# A two-helix minibinder against an Empedobacter lipocalin-like protein

Target, a lipocalin-like domain-containing protein from Empedobacter (possibly one domain of it): MVLGSFVVTNAQTESETLNWLQENKPTLDHVNCQAYNLYGDYFEITDDYVKLYNDEKQYCKIYWKDVTKVTTEDNFFYLISNKKVDDKNVQLKMLITNTPARESFVNALRHMVDLKTTIAKSKLF

Starting minibinder, 66 residues: QSSAEYSRRFRAFVRRKRKEYRRKLKREKKKAKSKKAREEVYRELFNQFWKEIERFYEELQQQQQQ

The target site combines strand residues, including Asp29, His30, Asp41, Phe76, Lys93 and Leu95, with loops carrying Asn37 to Gly40, Glu56, Asp74 and Asn75. All structures and effects on binding described here come from computation, not experiment.

Each round mutates the working design, the best one so far. Target residues are labelled as such, and all others belong to the binder.

## Around target Tyr39

Round 1 introduces p.Lys26Phe/p.Arg43Ile/p.Phe46Val/p.Phe49Leu. On helix 2, Phe46 lies against target Asn32, Gln34 and Asn37 to Tyr39, Phe49 against target Tyr39, and Arg43 against target Asn37. Lys26, on helix 1, grazes target Glu56. Due to these mutations, the predicted interaction is severely undermined. No reliable pose emerges, but smaller side chains at 46 and 49 may cover the target loop too poorly.

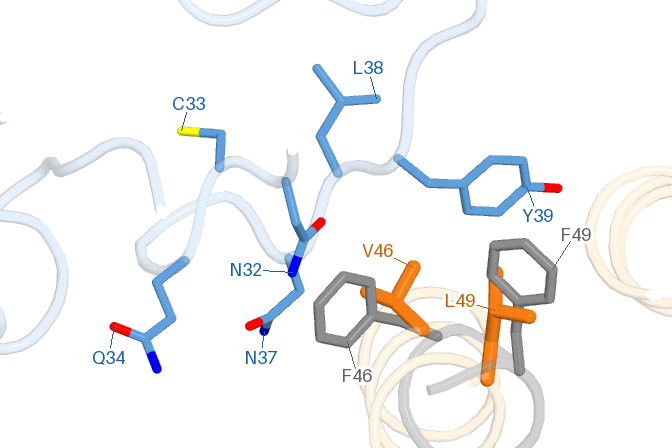
Mutations p.Phe46Val/p.Phe49Leu, with old side chains gray, new ones orange, and target residues, including Asn37, Leu38 and Tyr39, blue. Here and below, any dashes link polar atoms that lie close in one sampled model; the text counts only contacts that most of the models share.

Round 2 tests p.Arg18Tyr/p.Asn47Asp/p.Trp50Thr. Arg18, on helix 1, forms a salt bridge with target Asp41. On helix 2, Asn47 has no regular partner, while Trp50 contacts target His30, Tyr39, Phe76 and Lys93. When binding is assessed, the variant is predicted to bind more strongly than the starting design, and it becomes the working design. Tyr18 and Val14 now rest on target Tyr39, and Arg11 gains a hydrogen bond to the backbone of target Leu28. Asp47 and Thr50 touch the target only lightly, and Leu25 and Lys29 lose target Glu56. Removing the bulky tryptophan may let helix 1 settle more favorably, though no single mutation can be credited.

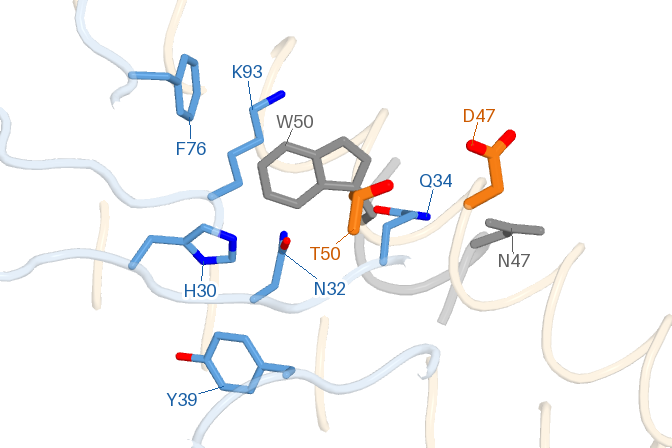
Mutations p.Asn47Asp/p.Trp50Thr with target His30, Gln34, Tyr39 and Phe76.

Round 3 makes p.Val14Glu/p.Tyr18Phe/p.Arg43His/p.Phe49Leu. Val14, Tyr18 and Phe49 surround target Tyr39, and Arg43 brushes target Asn37. The variant is predicted to bind the target far worse. Its placement is uncertain, but a carboxylate at 14 plausibly pays a desolvation cost beside the target's aromatic ring.

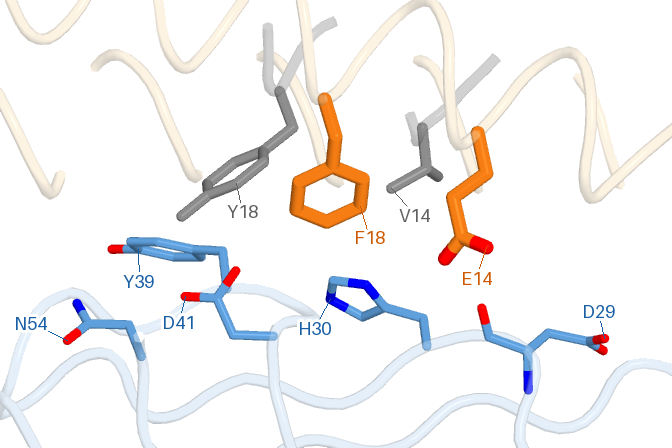
Mutations p.Val14Glu/p.Tyr18Phe with target His30, Tyr39 and Asp41.

## The loops bordering the site

Round 4 alters helix 2 with p.Ala37Arg/p.Glu39Lys/p.Tyr42Lys/p.Arg43Ala. Ala37 and Glu39 make no lasting contact. Tyr42 and Arg43 skim target Asn37, and Tyr42 also target Gln58. Under these mutations, the interface is expected to become stronger, and all four are carried forward. Lys42 now lies against target Asn37, while contacts at the other positions hardly change. The added positive charge may also suit a site with several acidic residues.

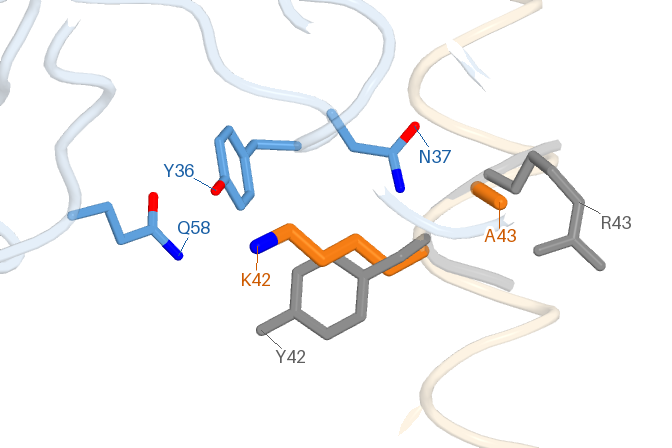
Mutations p.Tyr42Lys/p.Arg43Ala with target Tyr36, Asn37 and Gln58.

Round 5 introduces p.Tyr21Phe/p.Glu58Tyr. Tyr21, on helix 1, just reaches target Asn37, and Glu58, late in helix 2, has no stable partner. Due to this pair, the modelled interaction is reinforced, and both join the working design. Tyr58 hydrogen-bonds to target Asp74, whereas Phe21 makes no persistent contact. Offering that aspartate a hydroxyl donor in place of a like charge is a plausible explanation, although the mutations are not tested separately.

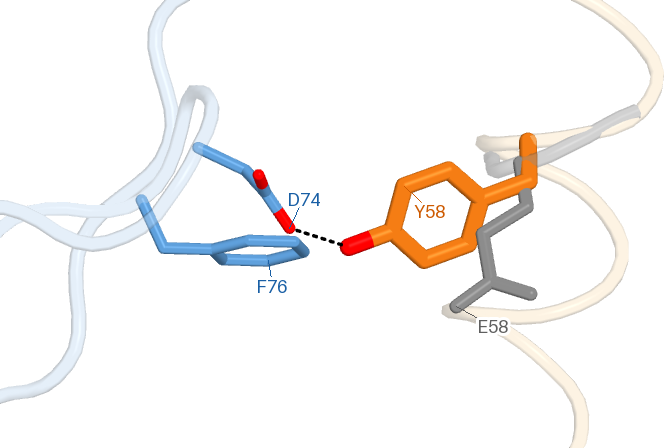
Mutation p.Glu58Tyr with target Asp74 and Phe76.

Round 6 tests p.Arg15Leu/p.Ala43Phe/p.Tyr57Lys/p.Gln61His. Tyr57 hydrogen-bonds to target Asn75 and lies across target Phe76, Leu95 and Thr97. The others make glancing contacts: Arg15 with target Tyr39 and Asp41, Ala43 with target Asn37, and Gln61 with target Asn75. Assessed for binding, the variant is computed to be much weaker than the working design. No dependable complex results. Lysine probably cannot replace a ring on this largely nonpolar patch.

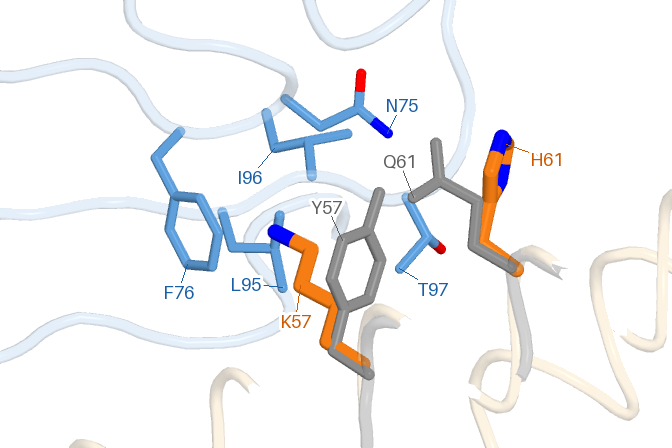
Mutations p.Tyr57Lys/p.Gln61His, overlaid on the earlier pose, with target Asn75, Phe76 and Leu95.

Round 7 makes p.Arg15Asn/p.Arg22Tyr/p.Ala43Met. Arg15 and Ala43 have the light contacts just described, and Arg22, on helix 1, forms a salt bridge with target Glu56. The variant is predicted to bind much worse. Tyr22 hydrogen-bonds to that glutamate, Asn15 disengages, and Met43 grazes target Asn37 and Lys88. A neutral hydrogen bond may be a poor substitute for the charge pair.

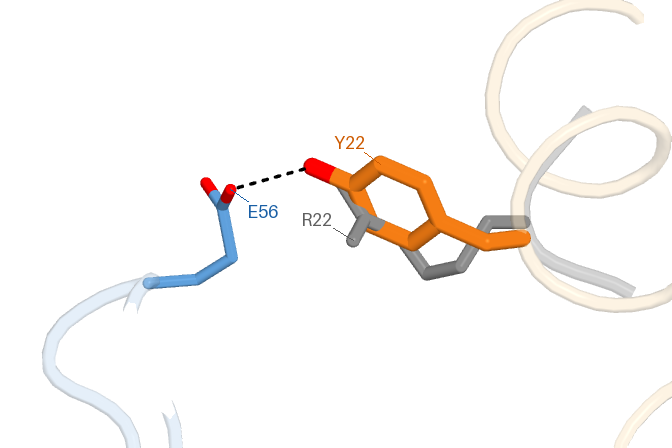
Mutation p.Arg22Tyr with target Glu56.

## The strand at target Asp29 and the neighboring loop

Round 8 introduces p.Phe10Asp/p.Ile53Leu. Phe10, on helix 1, covers target Asp29, His30 and Leu95, and Ile53 meets the same histidine from helix 2. Under these mutations, the interface is expected to become far weaker. Leu53 keeps target His30 and adds target Tyr39, but Asp10 makes no sustained contact, and nearby Ser7 and Arg11 lose hydrogen bonds to the target. Lost ring packing and repulsion from target Asp29 probably loosen this end of helix 1.

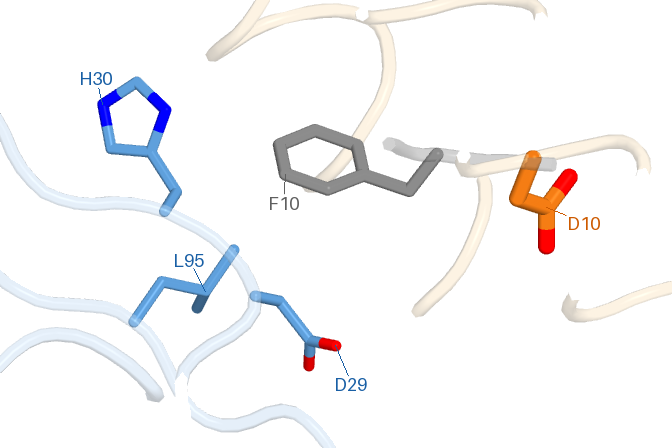
Mutation p.Phe10Asp with target Asp29, His30 and Leu95.

Round 9 tests p.Tyr18Asp/p.Ala43Ser/p.Phe46Asn. Tyr18 rests on target Tyr39 and hydrogen-bonds to target Glu56, Ala43 brushes target Asn37, and Phe46 spans target Asn32, Gln34 and Asn37 to Tyr39. Due to these mutations, the computed interaction is greatly undermined. The binder cannot be placed with confidence. Trading two rings for short polar groups probably strips away the packing around target Tyr39.

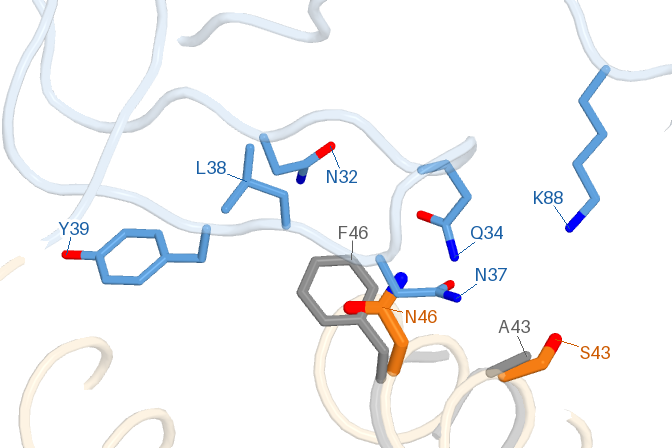
Mutations p.Ala43Ser/p.Phe46Asn, overlaid on the earlier pose, with target Asn37, Tyr39 and Lys88.

Round 10 makes p.Ala43Phe/p.Phe46Arg/p.Gln61Met, again replacing the ring beside target Leu38 and Tyr39, along with marginal contacts to target Asn37 and Asn75. On assessment, the variant is predicted to bind far less strongly than the working design. Its contacts cannot be read reliably, but a flexible, charged arginine may fit poorly where the phenyl ring sits.

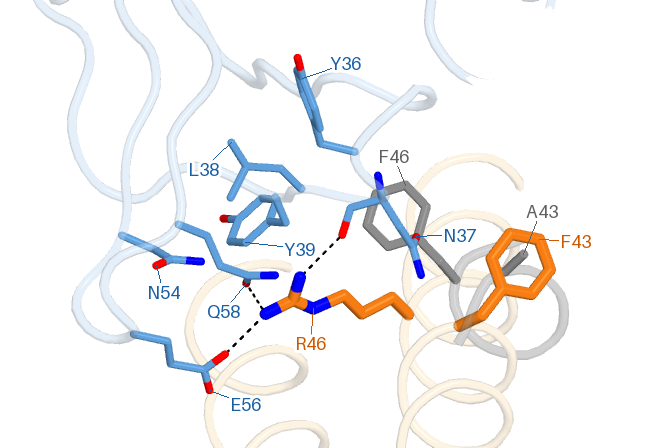
Mutations p.Ala43Phe/p.Phe46Arg with target Asn37, Leu38, Tyr39 and Glu56.

Round 11 introduces p.Ser7Asn/p.Arg11Ser early in helix 1. Ser7 hydrogen-bonds to target Asp29. Arg11 forms a salt bridge with the same aspartate and hydrogen-bonds to the backbone of target Pro26 and Leu28. The variant is modelled as binding far worse. Asn7 only skims target Asp29, and Ser11 has no lasting contact, presumably because serine lacks both the reach and the charge of arginine.

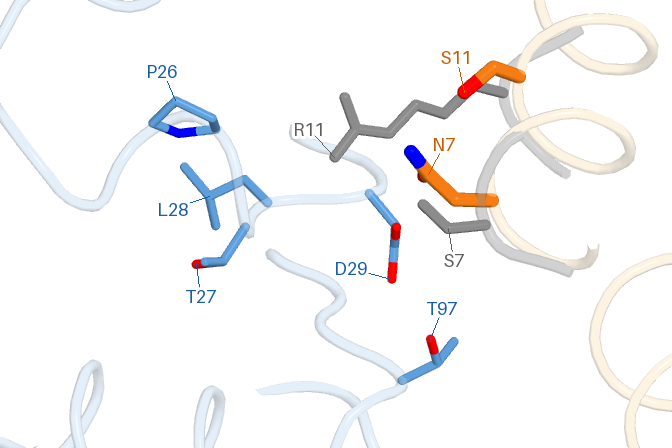
Mutations p.Ser7Asn/p.Arg11Ser with target Pro26, Leu28 and Asp29.

Round 12 tests p.Phe10Leu/p.Arg11Tyr/p.Arg22Pro/p.Glu54Asp. Phe10 and Arg11 engage the strand at target Asp29, and Arg22 pairs with target Glu56. Glu54, on helix 2, lies on target Phe76 and pairs with target Lys93. Under these mutations, the interface is predicted to become much weaker. No trustworthy pose is obtained. Two salt-bridging arginines are gone and proline may distort helix 1, so several causes are possible.

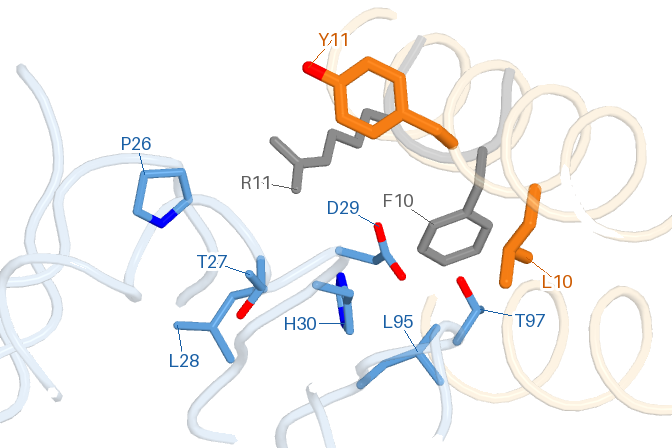
Mutations p.Phe10Leu/p.Arg11Tyr with target Asp29, His30 and Leu95.

Round 13 makes p.Ser7Arg/p.Tyr18Ile. Ser7 hydrogen-bonds to target Asp29, while Tyr18 contacts target Tyr39 and Glu56. Due to this pair, the predicted interaction is reinforced, and both are kept. Arg7 forms a salt bridge with target Asp29 and hydrogen-bonds to the backbone of target Pro26. Ile18 still lies against target Tyr39, which Phe21 now joins as Val14 leaves. Arg22 moves from target Glu56 to target Asp41 and the backbone of target Tyr39. The gain may reflect the second arginine at the aspartate, this repacking, or both.

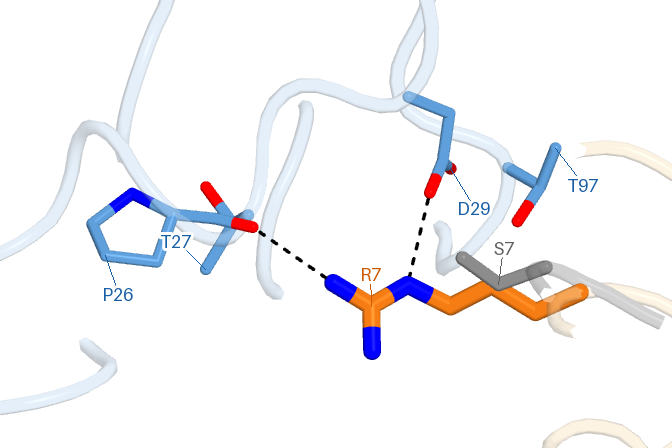
Mutation p.Ser7Arg with target Pro26, Thr27 and Asp29.

Round 14 introduces p.Arg11Gln/p.Phe21Gln. Arg11 holds target Pro26, Leu28 and Asp29, and Phe21 rests on target Tyr39. When binding is evaluated, the variant is predicted to bind much less strongly than the working design. Gln21 still meets target Tyr39, but Phe46 and Thr50 lose their hydrogen bonds to it, and Gln11 scarcely reaches target Leu28 and Asp29. A neutral amide seems unable to stand in for Arg11 even with Arg7 present, though the change at 21 may contribute.

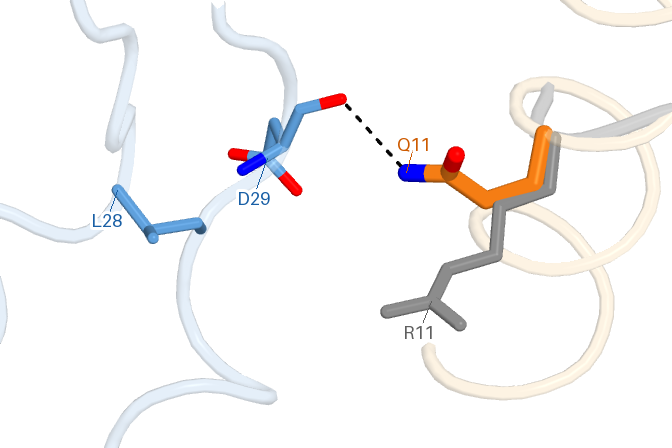
Mutation p.Arg11Gln with target Leu28 and Asp29, the earlier binder overlaid on the new pose.

## Binder position 46 and the flanking contacts

Round 15 tests p.Arg22Leu/p.Lys39His/p.Phe46Asp/p.Tyr57Phe. Arg22 pairs with target Asp41, and Lys39 by now pairs with target Asp86. Phe46 covers the loop at target Tyr39, and Tyr57 hydrogen-bonds to target Asn75. The variant is predicted to bind the target far worse. The binder shifts, and Asp46 engages target Gln34 and Lys93 instead of the loop. Leu22 meets target Tyr39, His39 hydrogen-bonds to target Asp86, and Phe57 retains only packing against target Asn75 and Thr97. The new salt bridge from Asp46 apparently cannot repay the lost packing and charge pairs.

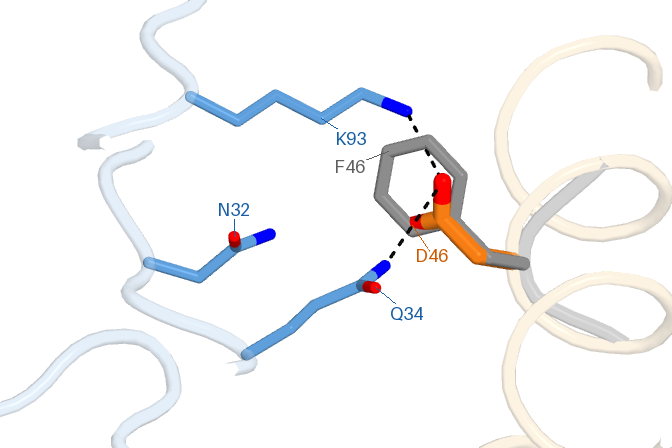
Mutation p.Phe46Asp with target Asn32, Gln34 and Lys93, the earlier binder overlaid on the new pose.

Round 16 makes p.Arg7Leu/p.Phe46Lys. Arg7 engages target Pro26 and Asp29, and Phe46 lies along target Asn37 to Tyr39. Under this pair, the interface is expected to become far weaker. The binding mode is unresolved, perhaps because each helix loses an anchor: a salt bridge on one and ring packing on the other.

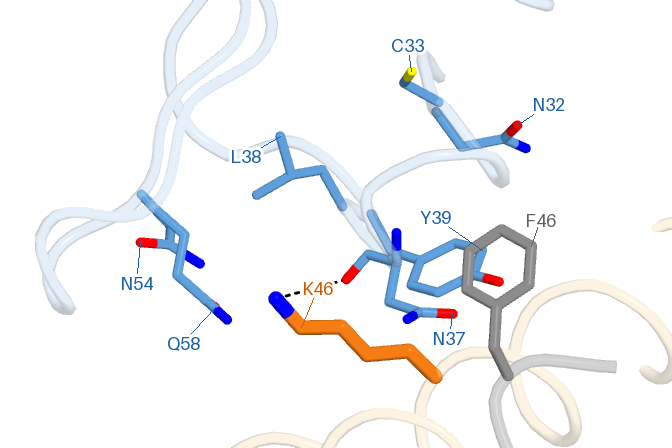
Mutation p.Phe46Lys with target Asn32, Asn37, Leu38 and Tyr39.

Round 17 introduces p.Lys39Leu/p.Phe46His/p.Glu54Lys/p.Gln61Ala along helix 2. Lys39 and Glu54 pair with target Asp86 and Lys93 respectively, Phe46 sits on the same loop, and Gln61 grazes target Asn75. Due to these mutations, the modelled interaction is sharply undermined. No convincing arrangement is found. Lys54 may repel target Lys93, and histidine may be too small and polar at 46.

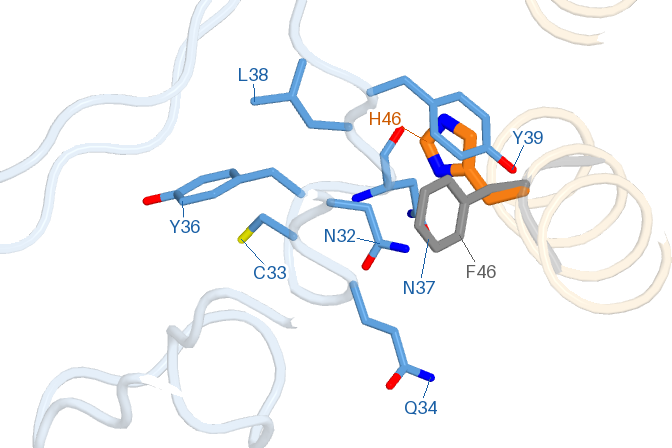
Mutation p.Phe46His, overlaid on the earlier pose, with target Gln34, Asn37 and Tyr39.

Round 18 tests p.Arg7Lys/p.Ile18Thr/p.Phe46Leu/p.Ile53Val. Arg7 pairs with target Asp29, while Ile18, Phe46 and Ile53 all contact target Tyr39. Assessed for binding, the variant is computed to be far weaker than the working design. Its pose is unreliable, but trimming three side chains around one target tyrosine could leave gaps, however conservative each change looks.

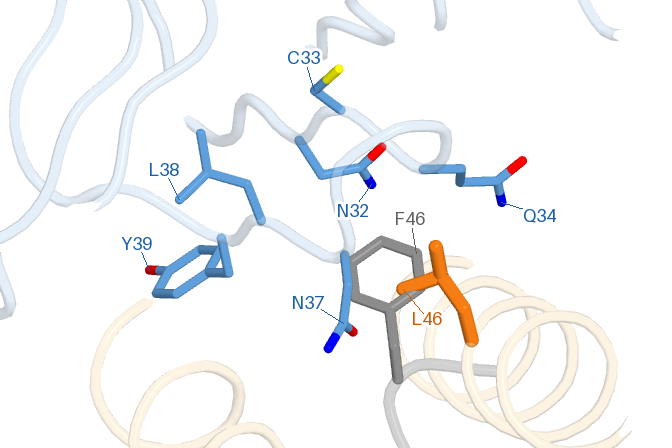
Mutation p.Phe46Leu with target Asn32, Gln34, Leu38 and Tyr39.

## The interface as a whole

The best design is the working design from round 13, which also inherits mutations from rounds 2, 4 and 5. It is predicted to bind far better than the starting design, with a confidently modelled interface. It carries p.Ser7Arg/p.Arg18Ile/p.Tyr21Phe/p.Ala37Arg/p.Glu39Lys/p.Tyr42Lys/p.Arg43Ala/p.Asn47Asp/p.Trp50Thr/p.Glu58Tyr.

Final sequence: QSSAEYRRRFRAFVRRKIKEFRRKLKREKKKAKSKKRRKEVKAELFDQFTKEIERFYYELQQQQQQ

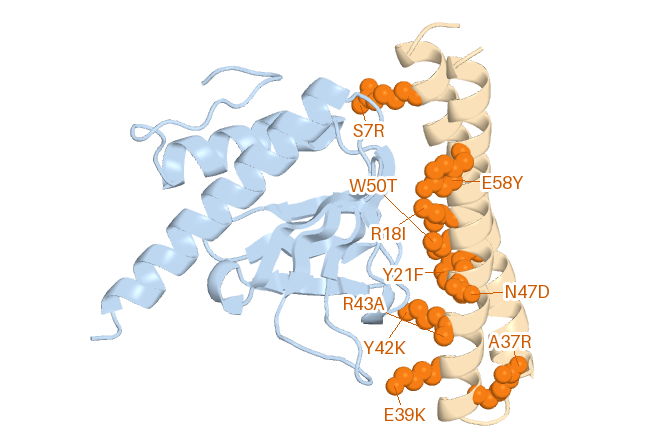
The whole final complex, with the target pale blue, the binder pale orange, and side chains that differ from the start as orange spheres.

Because every round combines mutations, the preferences at individual positions are inferences. On helix 1, the predictions favor arginines at 7 and 11, reaching target Asp29 and the nearby backbone, with Phe10 over target His30 and Leu95. Around target Tyr39, they favor a nonpolar enclosure from both helices, formed by Ile18, Phe21, Phe46, Phe49 and Ile53, together with a small hydrogen-bonding threonine at 50. Further along helix 2, they favor tyrosines at 57 and 58, which lie on target Phe76 and hydrogen-bond to target Asn75 and Asp74. Complementary charges complete the interface: Arg22 for target Asp41, Lys39 for target Asp86 and Glu54 for target Lys93.

The predictions disfavor acidic residues at packing positions 10, 14, 18 and 46, proline within helix 1, and shrinking several side chains around target Tyr39 at once. Every variant that replaces Phe10, Arg11, Arg22, Phe46, Glu54 or Tyr57 is predicted to bind far worse, so these residues appear best retained.